Redesigning a nanobody against SsgA

The target is the sporulation protein SsgA.

Target sequence: MERPVSVVEHELELNLVLSPEHSVPVPARLSYGSHDPYAVYVTFHLDTGNPVTWVFARELLVEGTFRPCGQGDVRIWPTRSGRRSVLCLALSSPAGDALLEAPLPAVAAWLERAHRLVPPGSEMSTLDMDGSLAELLA

Starting nanobody, numbered sequentially rather than by an antibody scheme: EVQLVESGGGLVQPGRSLTLSCAASGFTISTMYLGWYRQAPGKQRELVAAILGGITYYADSVKGRFTISRDNAKNSIYLQMNSLRPEDTALYYCAAADIDEGYELYWGQGTQVTVSS

Structure prediction before any mutation:
């Protein structure tokens, strides 16, 4: 018997910041699903072919819309780029570092949909309904 | 003219509750970033709780004890503070920003909360 999987997605344009005066648009997709309730997935396409996906805590992204946060490879903070409110993502990997800007209102609206799907504090209950916690503990 | 006016502060005993209110005028709060900040003597101002659209944030030090809310009909923002502790003693500020036009905060004048025996 299959359990339903609910997903909320949003496609948007990020700015990849190459220098203080130069950035390029990058198409991206935000994805959140009830099967992995603690994580968000950001997939973006560079001109070079295969999409790149970053995974980080949903509540880290929520915190980043309100104040600077993050540790390790992911730092997130709200700021202004020109006259627009943006959410900055500083991503670090062995292949290099990237600085991205996302439209803050769009990310906040999508996070609201994610919170309606799985309310903060209900993540463990969602896992139990899917049976995933029992498999992890086995 | 854009104004935020806080009220509801006072002296209370540990373990008691207070509700702070922030009346907004000169703009509509329904679509804005709304936040409560606090500043204890000798410390930097810190974000305590915030609301943006349908998402909320709470500092770790207040999670489970404080609740932010808004009443669009009264154009007002609230902070319900339960189980107050001496370390919650601070000047509390209401703040708002229109994130469609930038991320610059408008500030209230502050209301003092003192938690002491």

The structures and the effects on binding are all computed, so read them as plausible predictions rather than measurements.

Round 1 tries p.Ile99Thr in the binder's CDR3 loop. Ile99 rests against the target's Leu104 and Pro105, while its backbone hydrogen-bonds to the target's Ser85. The variant's predicted affinity sinks below that of the starting design, which remains the incumbent, the best design so far. Thr99 still bonds to Ser85 through its backbone but gives up the packing, and the binder's Gly102, Tyr103 and Glu104 lose contacts too. A smaller, more polar side chain probably anchors the loop less well on this nonpolar patch.

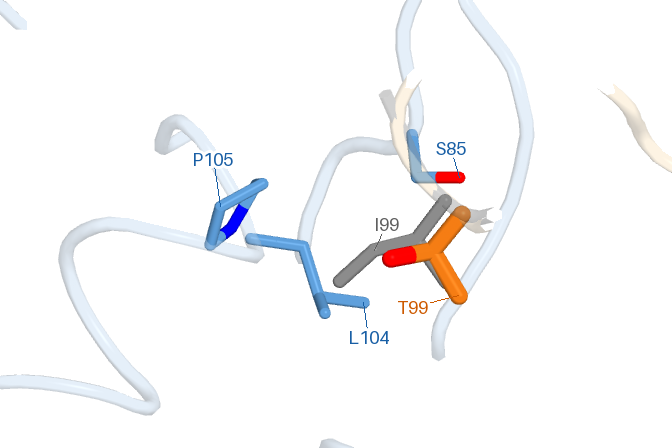
The binder's p.Ile99Thr, with the old side chain in gray, the new one in orange and target residues Ser85, Leu104 and Pro105 in blue. These views use one predicted model apiece and draw its polar contacts as dashes; a bond that most other predictions lack is treated as absent in the text.

Round 2 makes p.Tyr57Gln in CDR2. The binder's Tyr57 lies against the target's Glu63, Phe66 and Arg67, and hydrogen-bonds to that arginine. With glutamine in place, the binder is expected to hold the target far more loosely, and the substitution is dropped. No reliable bound arrangement emerges, but a flexible amide is probably a poor replacement for the ring's broad packing surface.

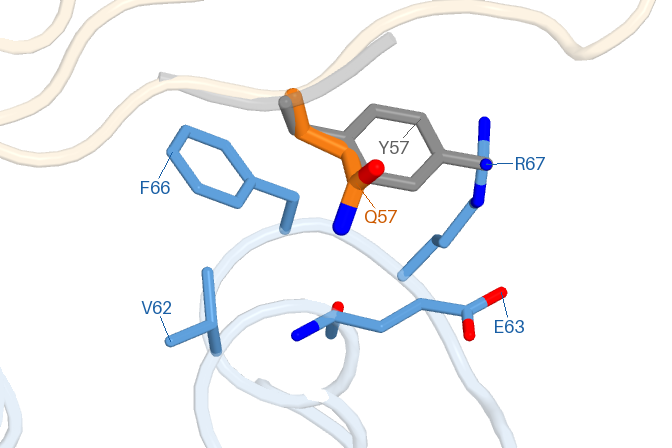
The binder's p.Tyr57Gln beside target residues Val62, Glu63, Phe66 and Arg67.

Round 3 replaces the same tyrosine, with its contacts to the target's Glu63, Phe66 and Arg67, through p.Tyr57Val. This variant is predicted to bind far less tightly than the incumbent, so Tyr57 stays. Again the binder cannot be placed with confidence. Valine is nonpolar, but it may be too short to span these residues.

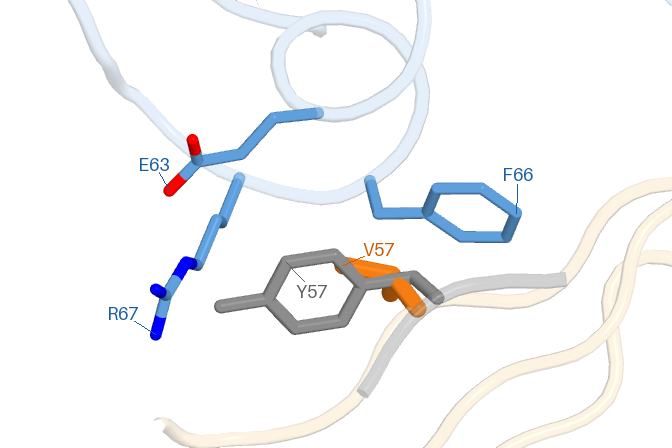
The binder's p.Tyr57Val with target residues Glu63, Phe66 and Arg67.

Round 4 tests p.Asp100Leu in CDR3, where the aspartate only grazes the target's Arg83 and Pro105. Computed affinity falls far below the incumbent's, and Asp100 is retained. There is no trustworthy complex to inspect, and such faint contacts do not explain the loss. Perhaps aspartate supports the loop's shape or suits a position exposed to water.

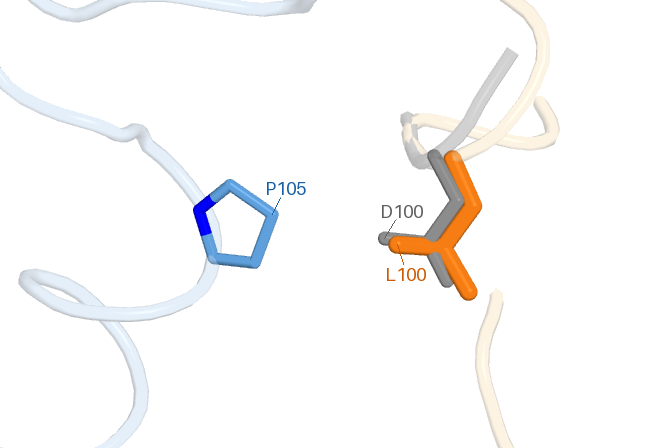
The binder's p.Asp100Leu near the target's Pro105.

Round 5 brings p.Ile99Val, trimming a carbon from the binder side chain that meets the target's Leu104 and Pro105. Once the change is made, the binder is predicted to bind about as before, and the incumbent keeps its place. Val99 holds on to Leu104 and bonds to the target's Ser85 through its backbone, though it leaves Pro105, and the binder's Tyr103 slips off Leu104. Valine is shaped much like threonine, so the comparison with round 1 suggests that nonpolar character matters here.

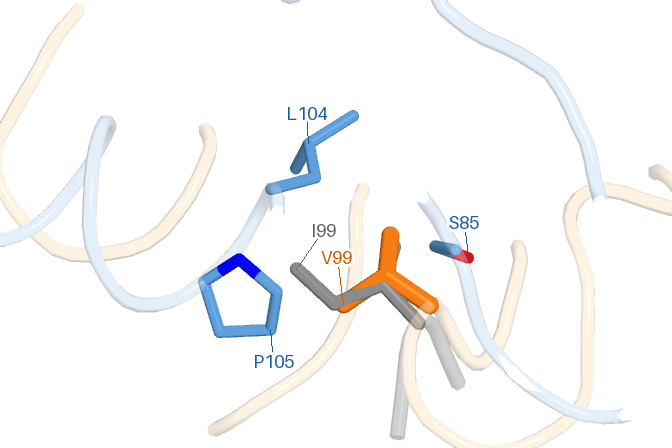
The binder's p.Ile99Val with target residues Ser85, Leu104 and Pro105.

Round 6 combines p.Ile55Gln and p.Asp100Ala. Ile55, in the binder's CDR2, nestles among the target's helical residues Phe66, Ala108, Leu111, Glu112 and His115, while Asp100 brushes the target's Arg83 and Pro105. The double variant is modelled as binding far less tightly than the incumbent and is discarded. It yields no dependable binding geometry. A polar amide in a largely nonpolar hollow could be costly, but so could losing Asp100, and the effects cannot be separated.

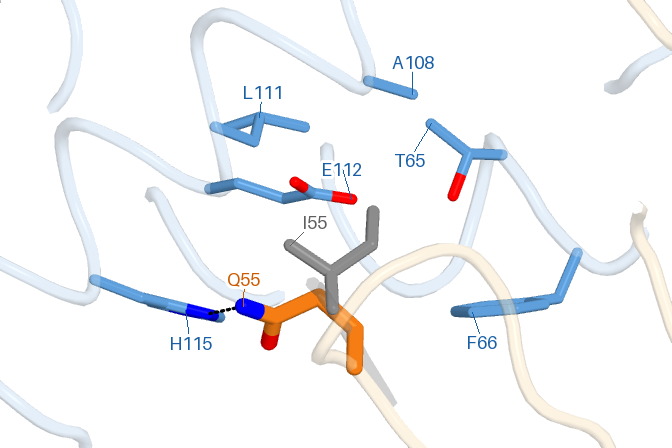
The binder's p.Ile55Gln among target residues including Phe66, Ala108, Leu111 and His115.

Round 7 uses p.Ile99Gly to remove the binder side chain that covers the target's Leu104 and Pro105. Predicted affinity drops far below the incumbent's, so Ile99 stays. No convincing complex results. Glycine offers no side chain to bury and makes a backbone more flexible, either of which could unsettle CDR3.

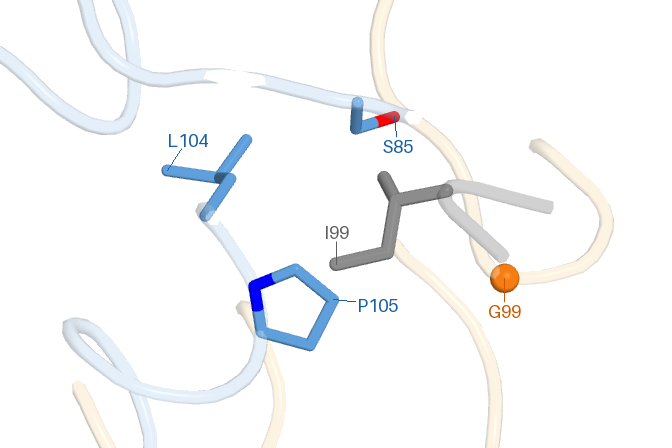
The binder's p.Ile99Gly beside target residues Ser85, Leu104 and Pro105.

Round 8 tries p.Ile99Gln, again replacing the isoleucine that leans on the target's Leu104 and Pro105. With this substitution, the binder is expected to bind more loosely, and the incumbent stands. Gln99 adds a side-chain hydrogen bond to the target's Ser85 but loses the packing. The binder's Gly102 also loses its bond to Ser85, and its Tyr103 leaves the target's Pro78 and Leu104. The new polar contact apparently cannot repay those losses.

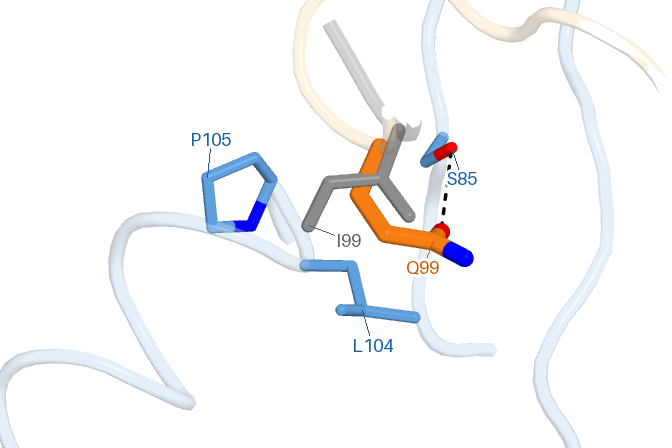
The binder's p.Ile99Gln with target residues Ser85, Leu104 and Pro105.

Round 9 makes p.Gly54Ser in CDR2, where the glycine backbone hydrogen-bonds to the target's Glu112. This variant is predicted to bind more tightly than the incumbent and takes its place. Ser54 preserves the backbone bond, while its side chain both touches Glu112 and hydrogen-bonds to it. A small hydroxyl suits a nearby carboxylate, and the gain probably comes from reinforcing an existing contact.

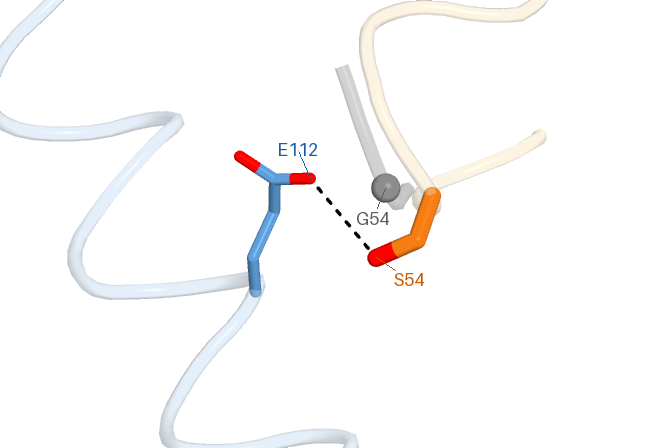
The binder's p.Gly54Ser next to the target's Glu112.

Round 10 introduces p.Ala97Glu in CDR3, where alanine has no lasting contact with the target. Computed affinity stays about level with the incumbent's, so the substitution is not carried forward. Glu97 forms a salt bridge with the target's Arg80, which the binder's Gly102 and Tyr103 now engage too. However, the loop gives up contacts with the target's Leu104, Ser85 and Pro78, and the gains and losses seem to cancel.

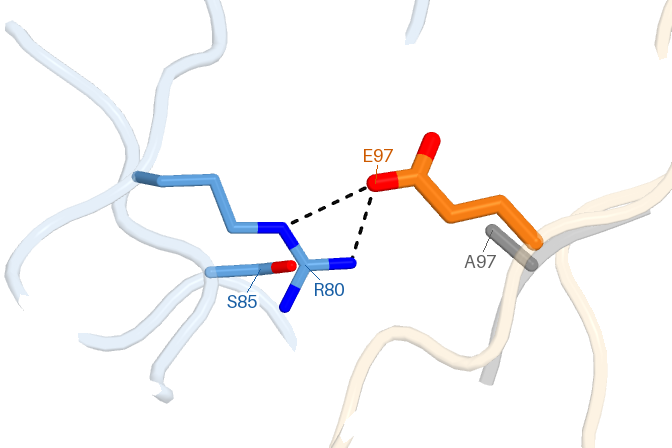
The binder's p.Ala97Glu with target residues Arg80 and Ser85.

Round 11 pairs p.Ile55Thr with p.Tyr103Phe. In the incumbent, Ile55 touches the target's Phe66, Leu111, Glu112 and His115, while Tyr103 sits on the target's Pro78 and bonds to its Ser85 through the binder backbone. With both changes made, the binder is predicted to bind far more loosely, and neither is kept. Its position on the target becomes uncertain. Threonine may underfill the hollow, or the tyrosine hydroxyl may be missed, but this round cannot tell which.

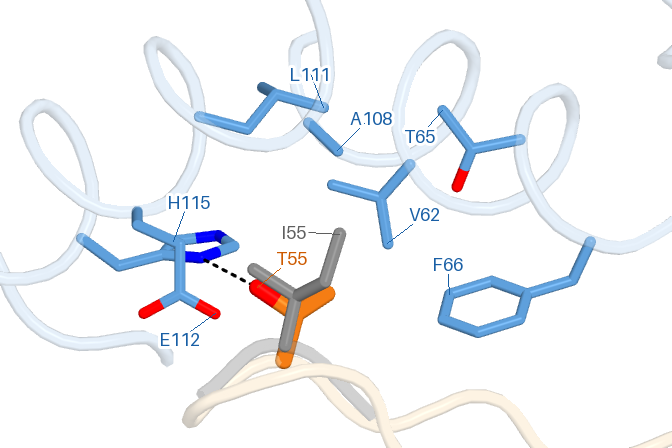
The binder's p.Ile55Thr among target residues including Phe66, Leu111, Glu112 and His115.

Round 12 combines p.Tyr33Leu in CDR1 with p.Glu101Asp in CDR3. Tyr33 contacts the target's Phe66, and Glu101 only skims the target's Arg83. The variant is modelled as binding more tightly than the incumbent, and both substitutions go forward. Leu33 still meets Phe66, while Asp101 makes a salt bridge with Arg83. The shorter acid may position its charge better, and leucine may fit the phenyl ring well, but neither can be credited alone.

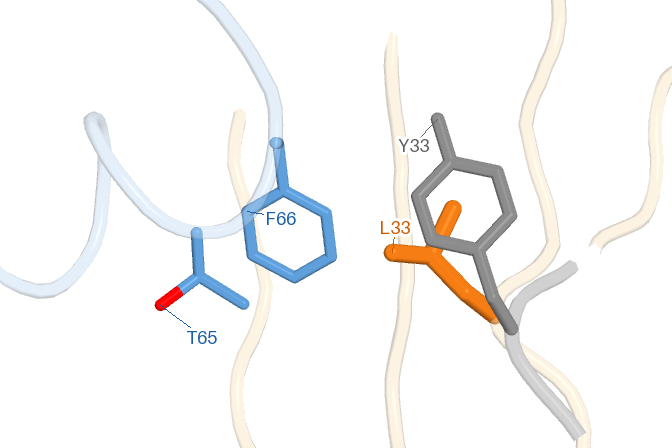
The binder's p.Tyr33Leu beside target residues Thr65 and Phe66.

Round 13 tests p.Ile55Leu, changing the binder residue lodged against the target's Phe66, Leu111, Glu112 and His115. Predicted affinity rises above the incumbent's, making this the new incumbent. Leu55 keeps those partners and also reaches the target's Ala108, as isoleucine does in the starting design. The two side chains are alike in size and hydrophobicity, so moving the branch point outward probably improves the fit.

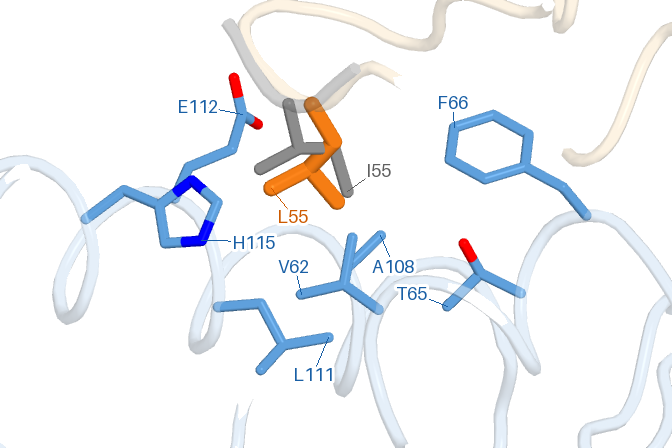
The binder's p.Ile55Leu among target residues including Phe66, Ala108, Leu111 and His115.

Round 14 makes p.Tyr57Ile, where the binder's ring lies across the target's Glu63, Phe66 and Arg67. Once isoleucine is installed, the binder is expected to hold on more loosely, so Tyr57 remains. Ile57 touches the same residues, and the contacts alone do not explain the decline. A flat ring may simply cover this surface more fully.

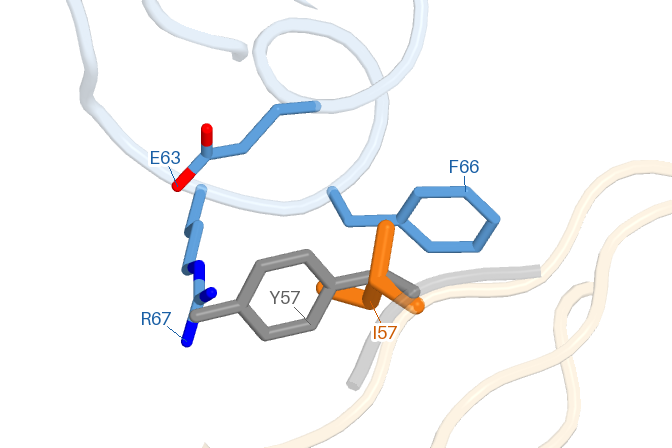
The binder's p.Tyr57Ile with target residues Glu63, Phe66 and Arg67.

Round 15 applies p.Ser54Gly and p.Leu55Ile, restoring the starting residues at both binder positions. Ser54 hydrogen-bonds to the target's Glu112 through backbone and side chain, and Leu55 fills the neighbouring hollow. This variant is predicted to bind less tightly than the incumbent and is set aside. The side-chain bond disappears, although Ile55 keeps all of leucine's partners and the binder's Leu52 gains contact with the target's Ala108. Together with rounds 9 and 13, this suggests that both the hydroxyl and leucine's shape help.

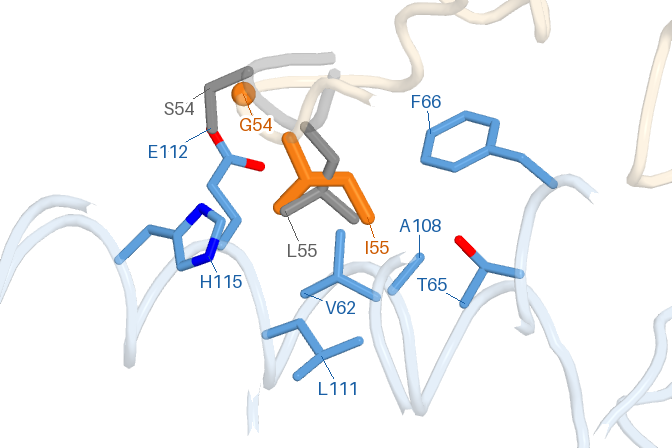
The binder's p.Ser54Gly and p.Leu55Ile with target residues including Phe66, Ala108 and Glu112.

Round 16 tries p.Ile51Leu in CDR2, where isoleucine makes only glancing contact with the target's Phe66. Computed affinity stays roughly level, and the incumbent is unchanged. Leu51 is just as marginal to the interface, which probably explains why the swap that helps at position 55 does little here.

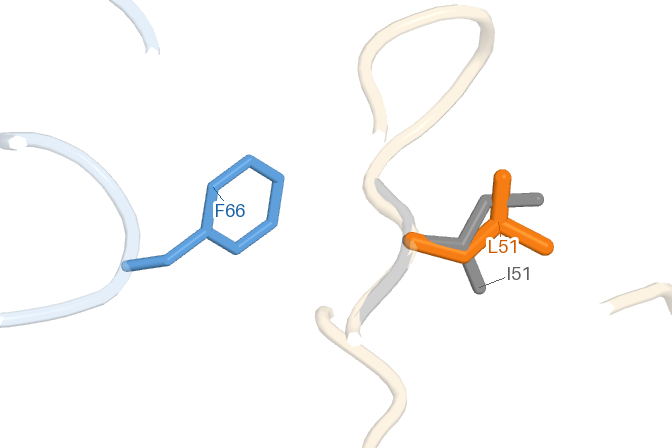
The binder's p.Ile51Leu near the target's Phe66.

The best design overall is the one from round 13, carrying p.Tyr33Leu, p.Gly54Ser, p.Ile55Leu and p.Glu101Asp. It is predicted to bind far better than the starting nanobody, and its interface is modelled with confidence.

Final sequence: EVQLVESGGGLVQPGRSLTLSCAASGFTISTMLLGWYRQAPGKQRELVAAILGSLTYYADSVKGRFTISRDNAKNSIYLQMNSLRPEDTALYYCAAADIDDGYELYWGQGTQVTVSS

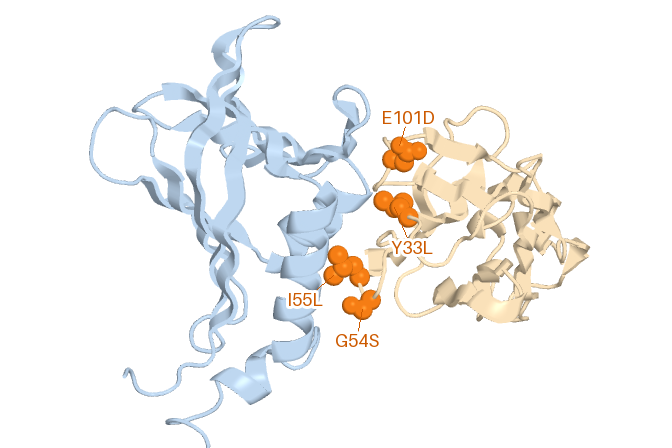
The whole final complex, with the target in pale blue, the binder in pale orange and the side chains that differ from the start as orange spheres.

Against SsgA, the predictions favor a binder that surrounds the target's Phe66 with nonpolar surface, supplied here by Leu33, Ala50, Leu52, Leu55 and Tyr57. At binder position 55, leucine does best among the residues tried, filling the hollow lined by the target's Ala108, Leu111, Glu112 and His115. Position 57 prefers tyrosine's broad ring. Position 99 needs a branched nonpolar side chain, isoleucine or valine, against the target's Leu104.

Around that core, the predictions favor short polar residues that leave the packing largely intact. Serine at binder position 54 bonds to the target's Glu112, and aspartate at 101, tested only alongside Leu33, pairs with the target's Arg83. The CDR3 backbone should keep its hydrogen bonds to the target's Ser85, with Tyr103 resting on the target's Pro78.

The predictions argue against glycine or polar residues at binder position 99, smaller nonaromatic residues at 57, and leucine in place of Asp100, however lightly that aspartate touches the target. Polar residues at 55 are also suspect, though they appear only in paired substitutions. A new hydrogen bond or salt bridge brings no predicted gain here when it displaces the packing around it.